User: The target is a papain fold toxin domain-containing protein from Pseudomonadota, possibly just one domain, and the binder is an antibody Fv.

Target: MANSISNVRALAFSVTRKFGLNKCYECAIELRQVLSAAGKKGCILRLKTKGGRGYIVMKDSRFKLPFPTQGDEAIANTGQHFGVYVDGFVFDNVHREGIARGGWLDTFDCDVHSFELTEQDPF

Starting design: VH: EVQLVESGGGLVQPGGSLRLSCAASGFTLSSYIMHWVRQAPGKGLEWVASIYALVGDTSYADSVKGRFTISADTSKNTAYLQMNSLRAEDTAVYYCARLLSERESGRGDYFDYWGQGTLVTVSS VL: DIQMTQSPSSLSASVGDRVTITCRASQSIYSGLAWYQQKPGKAPKLLIYSASTLQSGVPSRFSGSRSGTDFTLTISSLQPEDFATYYCQQGSSYPLTFGQGTKVEIK

In silico complex, binder last:
Amino acid sequence: MANSISNVRALAFSVTRKFGLNKCYECAIELRQVLSAAGKKGCILRLKTKGGRGYIVMKDSRFKLPFPTQGDEAIANTGQHFGVYVDGFVFDNVHREGIARGGWLDTFDCDVHSFELTEQDPF
Amino acid sequence: EVQLVESGGGLVQPGGSLRLSCAASGFTLSSYIMHWVRQAPGKGLEWVASIYALVGDTSYADSVKGRFTISADTSKNTAYLQMNSLRAEDTAVYYCARLLSERESGRGDYFDYWGQGTLVTVSS
Amino acid sequence: DIQMTQSPSSLSASVGDRVTITCRASQSIYSGLAWYQQKPGKAPKLLIYSASTLQSGVPSRFSGSRSGTDFTLTISSLQPEDFATYYCQQGSSYPLTFGQGTKVEIK
Repeated sequence: MANSISNVRALAFSVTRKFGLNKCYECAIELRQVLSAAGKKGCILRLKTKGGRGYIVMKDSRFKLPFPTQGDEAIANTGQHFGVYVDGFVFDNVHREGIARGGWLDTFDCDVHSFELTEQDPF
Repeated sequence: EVQLVESGGGLVQPGGSLRLSCAASGFTLSSYIMHWVRQAPGKGLEWVASIYALVGDTSYADSVKGRFTISADTSKNTAYLQMNSLRAEDTAVYYCARLLSERESGRGDYFDYWGQGTLVTVSS
Repeated sequence: DIQMTQSPSSLSASVGDRVTITCRASQSIYSGLAWYQQKPGKAPKLLIYSASTLQSGVPSRFSGSRSGTDFTLTISSLQPEDFATYYCQQGSSYPLTFGQGTKVEIK
């Protein structure tokens, strides 16, 4: 009952809705704390650009994707983005109700079109 | 038809308490994030508090933390704002508002329905 | 906290005029901005969300646009019922914050 993805989504959304752009790490930290306290297991995923200007954008057509992007079109300016992986889904401040892990990386782009993905901070 | 109706406003002395109610109809309140937003006379809008009754989540503006408590009674489809230790700067019209669905909003929190507001005046 | 700076604070215009109201965010909010209309004695009414998406039931003379952290509400042909105060609101990060408002008066 408490382990259904619908319950995890609602709980994750109560956190993710509060964090705007460039707050992805703070979002991941609070998600980890809240989901761990609810008995969930997972880890933080770190996405890091392999060079370039350090701007990460969404491929979603709502965001218009000419590359390279100015900082104000980016969801991250540090070359890094963070999400929380739980129960096959990744939650972050731009996938606020989660996305299947297999698709998460593919929603992002940067000027060098290449990322390093790291699992960290298991809980 | 979605409706939100606030009640419970009035005149209160500094240090006093009031409880505001927001009766919801046309939707199940616990399925939405509900908010209180206030507007001091002649001033702009200020977010106050939110509740997501489904998961028991609440959030507060720094200006009201420790003094205000947002709650919900799902059997009455009603949200509440308990306001304690009231100050003159709490004088405002208080609106309850419903969060626009995240699927329709994309990546932000917006308010698609508002109540009519209830006036709270904190004065000696 | 993200500050929303709205301009002008007030304006007067004639029926049929194009009216433009601007709002600037103190930091990036991407498209996380809404516009509300508030008439005297009434609650705000959502006009536009996600910077440019028109809420259902809102006349097409209202439009929104974004350039970086600058956002614009445009009323293409002002009508008598558009007398109101308009607010922008960033929905991207908590605490949610509003611009100080623009009062539109009909000449």

How does the antibody sit?

Model: The structures and binding changes here are computed predictions, not observations. Numbering runs sequentially along each chain.

The heavy chain lies against the target helix spanning A10 to K18. Target R17 forms salt bridges with heavy D57 and D109 and hydrogen bonds with heavy S50 and light Y94. The light chain also reaches target L21, D72, E73 and R96.

User: Light S92, in CDR-L3, hydrogen-bonds through its backbone to target R96. What does S to G at position 92 do?

Model: It is predicted to be harmless, with no clear gain, so the starting design stays. Glycine keeps the backbone bond, suggesting that the serine hydroxyl is dispensable. Light S28 also gains a hydrogen bond to the target D72 backbone.

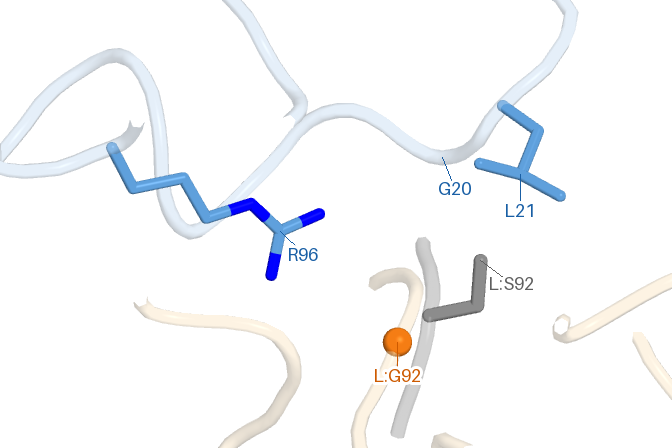
Light S to G at position 92 near target G20, L21 and R96, with the old side chain gray, the new one orange and the target blue. Dashes in these pictures mark polar contacts in a single prediction; the text counts only contacts that most of the models share.

User: What about S to Y at position 92, on that same R96-bonding light residue?

Model: This mutant is predicted to be very harmful and is dropped. It has no reliable binding pose. Since serine and glycine both fit, the ring may be too bulky.

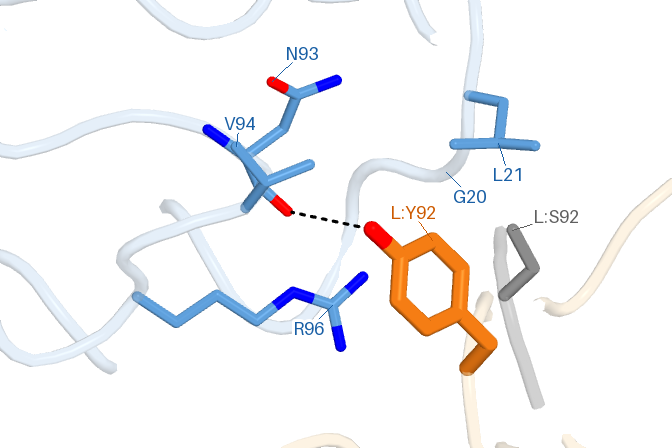
Light S to Y at position 92 near target G20, L21, N93, V94 and R96.

User: Light I29, in CDR-L1, makes no consistent target contact. How does I to A at position 29 fare?

Model: The substitution is predicted to be harmful, so isoleucine stays. The mutant's placement is uncertain, and contacts don't explain the loss. Isoleucine may support the loop from within.

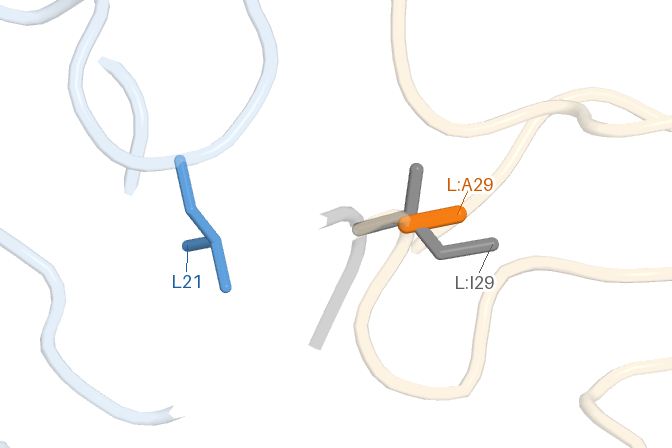
Light I to A at position 29 near target L21.

User: Its neighbor, light Y30, rests against target L21, F63 and E73. And Y to L at position 30?

Model: That is predicted to be helpful, and it becomes the best design so far. Leucine loses F63 but keeps L21 and E73, while light S28 gains a hydrogen bond to the target D72 backbone. A smaller nonpolar side chain may let the loop settle closer. The S28 bond also appears in the harmless glycine mutant, so it is unlikely to be the whole explanation.

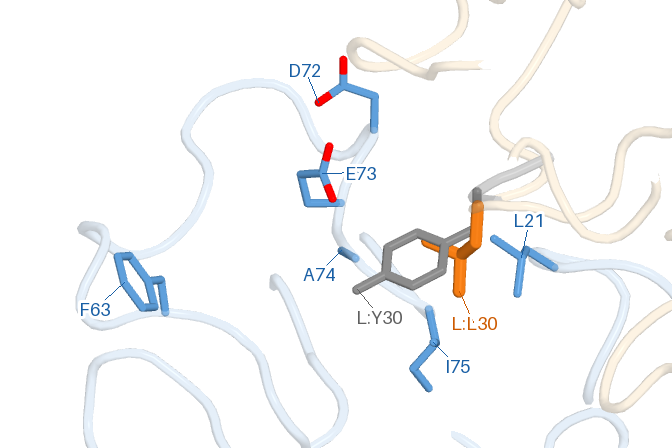
Light Y to L at position 30 near target L21, F63 and D72 to I75.

User: Heavy E102, in CDR-H3, starts out against target F13 and near E97, but has no stable contact in the best design so far. What of E to K at position 102?

Model: Reversing the charge is predicted to be very harmful, so glutamate stays. Lysine might seem to suit target E97, but no dependable pose emerges, leaving the cause unclear.

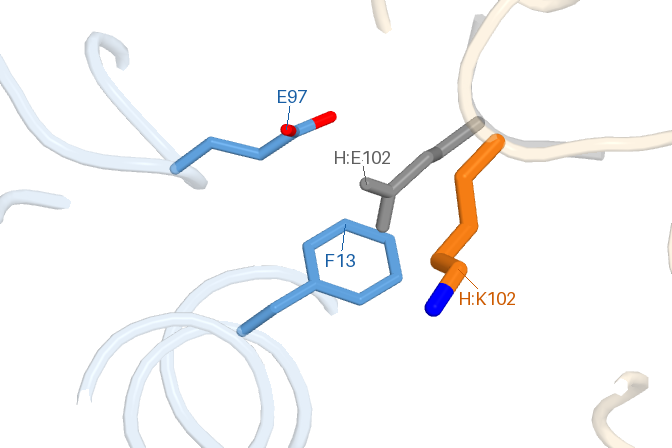
Heavy E to K at position 102, overlaid on the earlier design's pose, near target F13 and E97.

User: Back at light S92, with its backbone bond to target R96, how about S to K at position 92?

Model: Lysine is predicted to be very harmful and is not kept. The mutant cannot be placed with confidence. As with tyrosine, size is a plausible cause, and target R96 may also repel the positive charge.

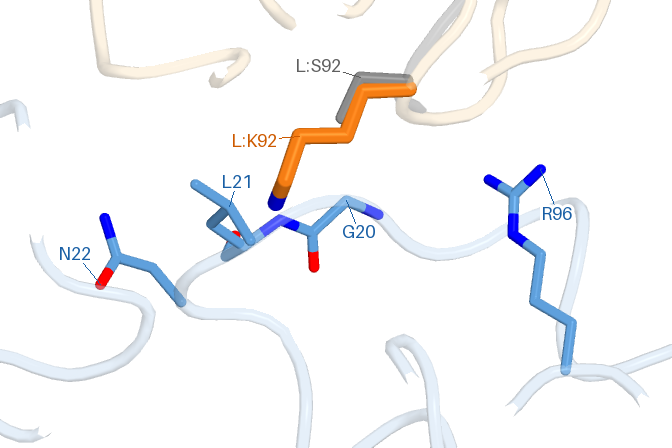
Light S to K at position 92, overlaid on the earlier design's pose, near target G20, L21, N22 and R96.

User: Heavy D109, in CDR-H3, forms a salt bridge with target R17. What happens with D to W at position 109?

Model: The change is predicted to be very harmful, so aspartate remains. No trustworthy pose results. Tryptophan cannot form the salt bridge and probably crowds the site.

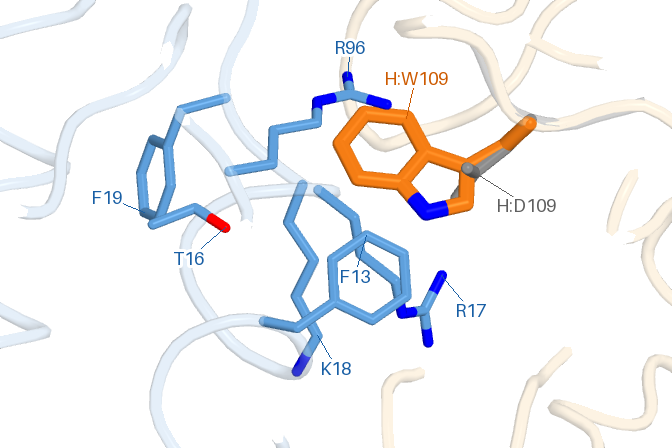
Heavy D to W at position 109, overlaid on the earlier design's pose, near target F13, T16 to F19 and R96.

User: And D to Y at position 109, replacing the same heavy-chain partner of R17?

Model: It too is predicted to be very harmful and is discarded, again without a settled pose. A hydroxyl apparently cannot stand in for the carboxylate, although both mutants alter size and charge together.

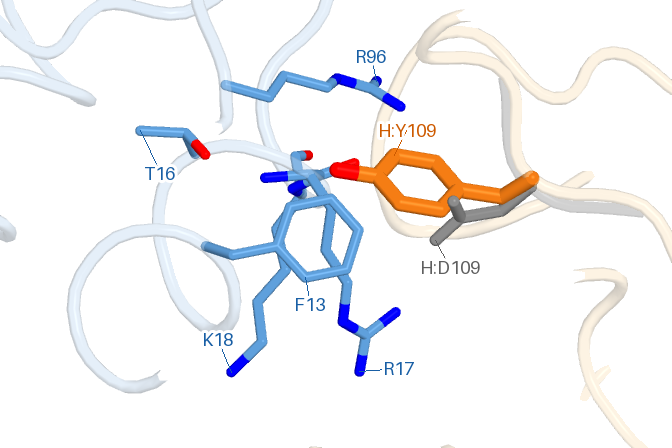
Heavy D to Y at position 109, overlaid on the earlier design's pose, near target F13, T16 to K18 and R96.

User: Light Q27, in CDR-L1, only grazes target N22. What does Q to T at position 27 do?

Model: Threonine is predicted to be harmless but no improvement, so glutamine stays. It brushes N22 just as lightly, suggesting that this position contributes little.

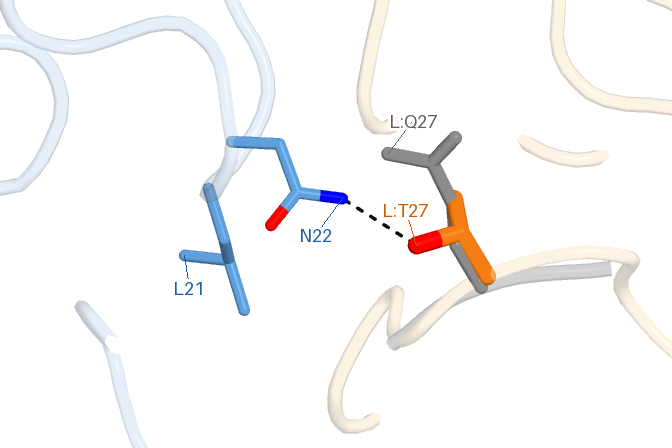
Light Q to T at position 27 near target L21 and N22.

User: Light S93, in CDR-L3, hydrogen-bonds to the backbone of target G20. How does S to E at position 93 fare?

Model: This substitution is predicted to be helpful and joins light L30 in the best design so far. Glutamate keeps the G20 bond, lies against target F19 and G20, and forms a salt bridge with target K23. Its length and negative charge probably let it engage a lysine that serine cannot.

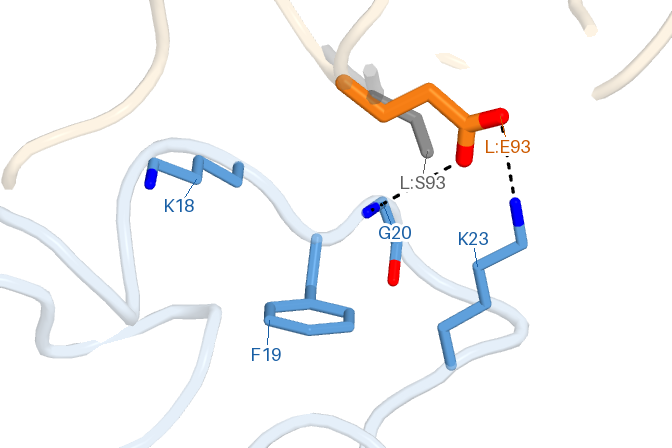
Light S to E at position 93 near target K18, F19, G20 and K23.

User: Heavy R107, in CDR-H3, makes only glancing contact with target M58, V94 and R96. What about R to L at position 107?

Model: Leucine is predicted to be helpful, and this mutant becomes the best design so far. It nestles against target V94, while heavy L99 gains contact with target F13. A nonpolar side chain likely suits the valine better, and removing a positive charge near R96 may help too.

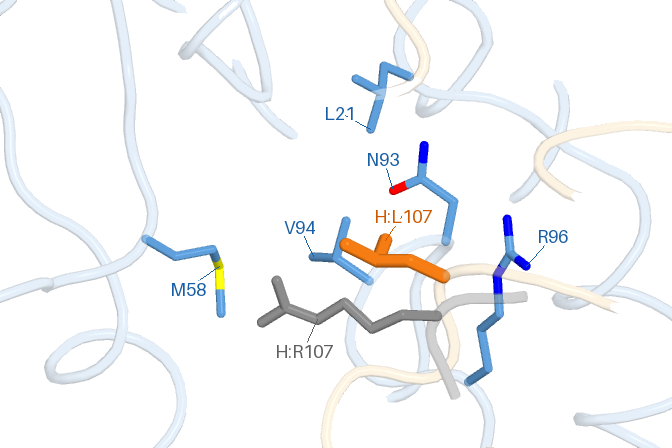
Heavy R to L at position 107 near target L21, M58, N93, V94 and R96.

User: Heavy T58, in CDR-H2, just brushes target K18. And T to R at position 58?

Model: It is predicted to be harmless, without benefit, so threonine stays. Arginine finds no lasting target contact and may point into solvent. Heavy L99 loses its contact with target F13, apparently at little cost.

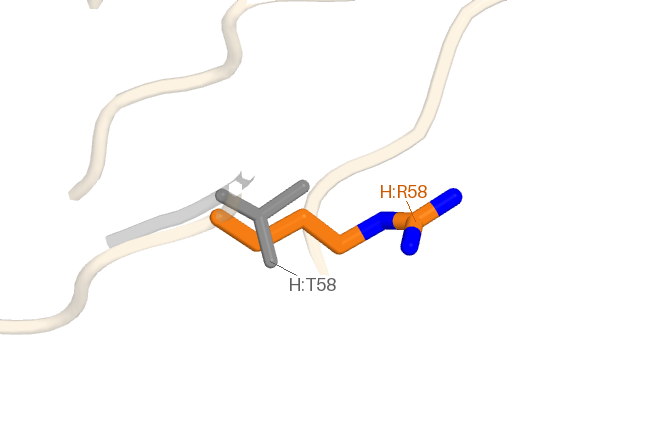
Heavy T to R at position 58, with no target residue close enough to draw.

User: Light L30 sits against target L21 and E73. What does L to Q at position 30 do?

Model: Glutamine is predicted to be harmful, so leucine is retained. The new side chain still touches L21 and hydrogen-bonds to the E73 backbone, but no longer packs against E73. That bond probably cannot repay the burial of a polar amide. With leucine also ahead of tyrosine, the site seems to prefer a compact nonpolar group.

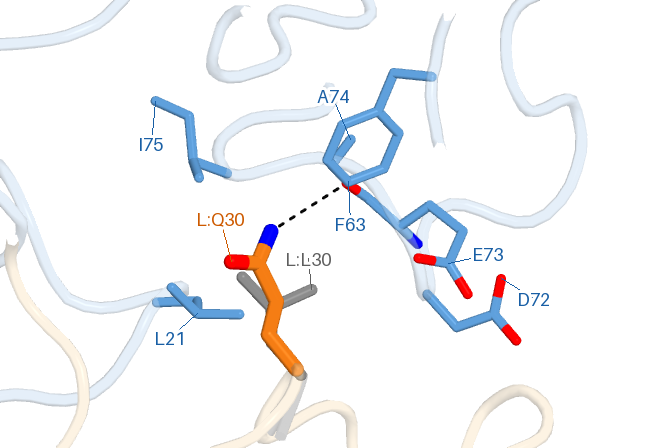
Light L to Q at position 30 near target L21, F63 and D72 to I75.

User: Heavy S59, in CDR-H2, hydrogen-bonds to target K18. How about S to L at position 59?

Model: The swap is predicted to be harmless, with no advantage, so serine stays. Leucine leans on K18 instead, while heavy D57 loses its salt bridge to K18 and light E93 its bond to the target G20 backbone. The new packing may roughly offset those losses.

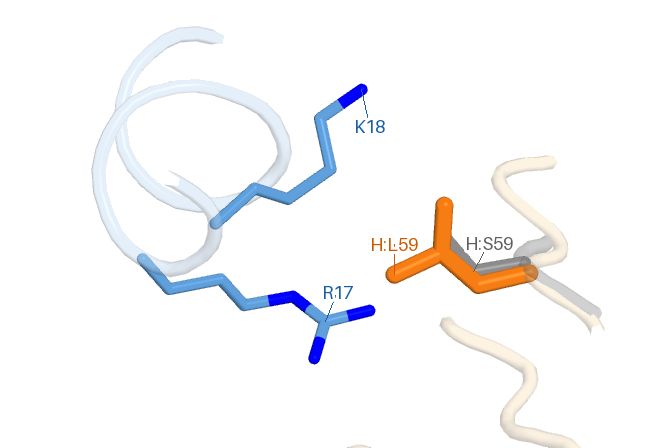
Heavy S to L at position 59 near target R17 and K18.

User: Which design is best overall?

Model: The one combining light Y to L at position 30, light S to E at position 93 and heavy R to L at position 107. It is predicted to bind far better than the starting design, with a confidently modelled interface.

Final design: VH: EVQLVESGGGLVQPGGSLRLSCAASGFTLSSYIMHWVRQAPGKGLEWVASIYALVGDTSYADSVKGRFTISADTSKNTAYLQMNSLRAEDTAVYYCARLLSERESGLGDYFDYWGQGTLVTVSS VL: DIQMTQSPSSLSASVGDRVTITCRASQSILSGLAWYQQKPGKAPKLLIYSASTLQSGVPSRFSGSRSGTDFTLTISSLQPEDFATYYCQQGSEYPLTFGQGTKVEIK

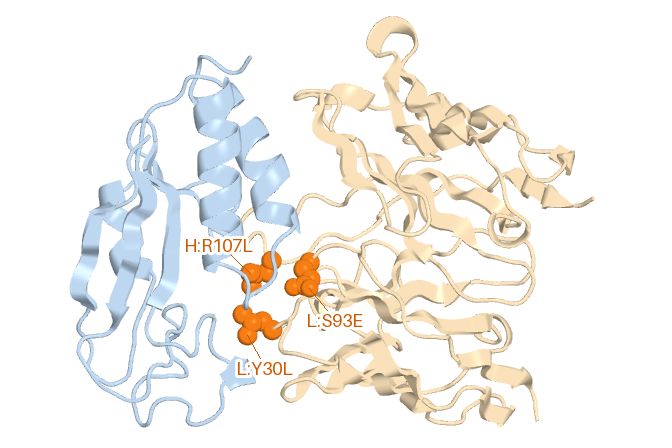
The final complex, with the target pale blue, the binder pale orange and the side chains that differ from the start as orange spheres.

User: What does this target want from a binder?

Model: The predictions favor acidic partners for its basic residues: heavy D109 at R17, heavy D57 at R17 and K18, and light E93 at K23. They favor leucine at light 30, against target L21 and E73, and at heavy 107, against target V94. Light 92 should stay small, with its backbone bonded to target R96.

Heavy I33, Y52 and V55 cover the target helix, light Y94 holds target R17 and K18, and light R66 and heavy R103 pair with target E73 and E97, respectively. These contacts, like those of heavy D57, are untested by substitution. Light 27 and heavy 58 and 59 each tolerate the one change tried.

The predictions argue against tyrosine or lysine at light 92, aromatic rings at heavy 109, glutamine at light 30, lysine at heavy 102 and alanine at light 29. The last two show that a residue can matter without steadily touching the target.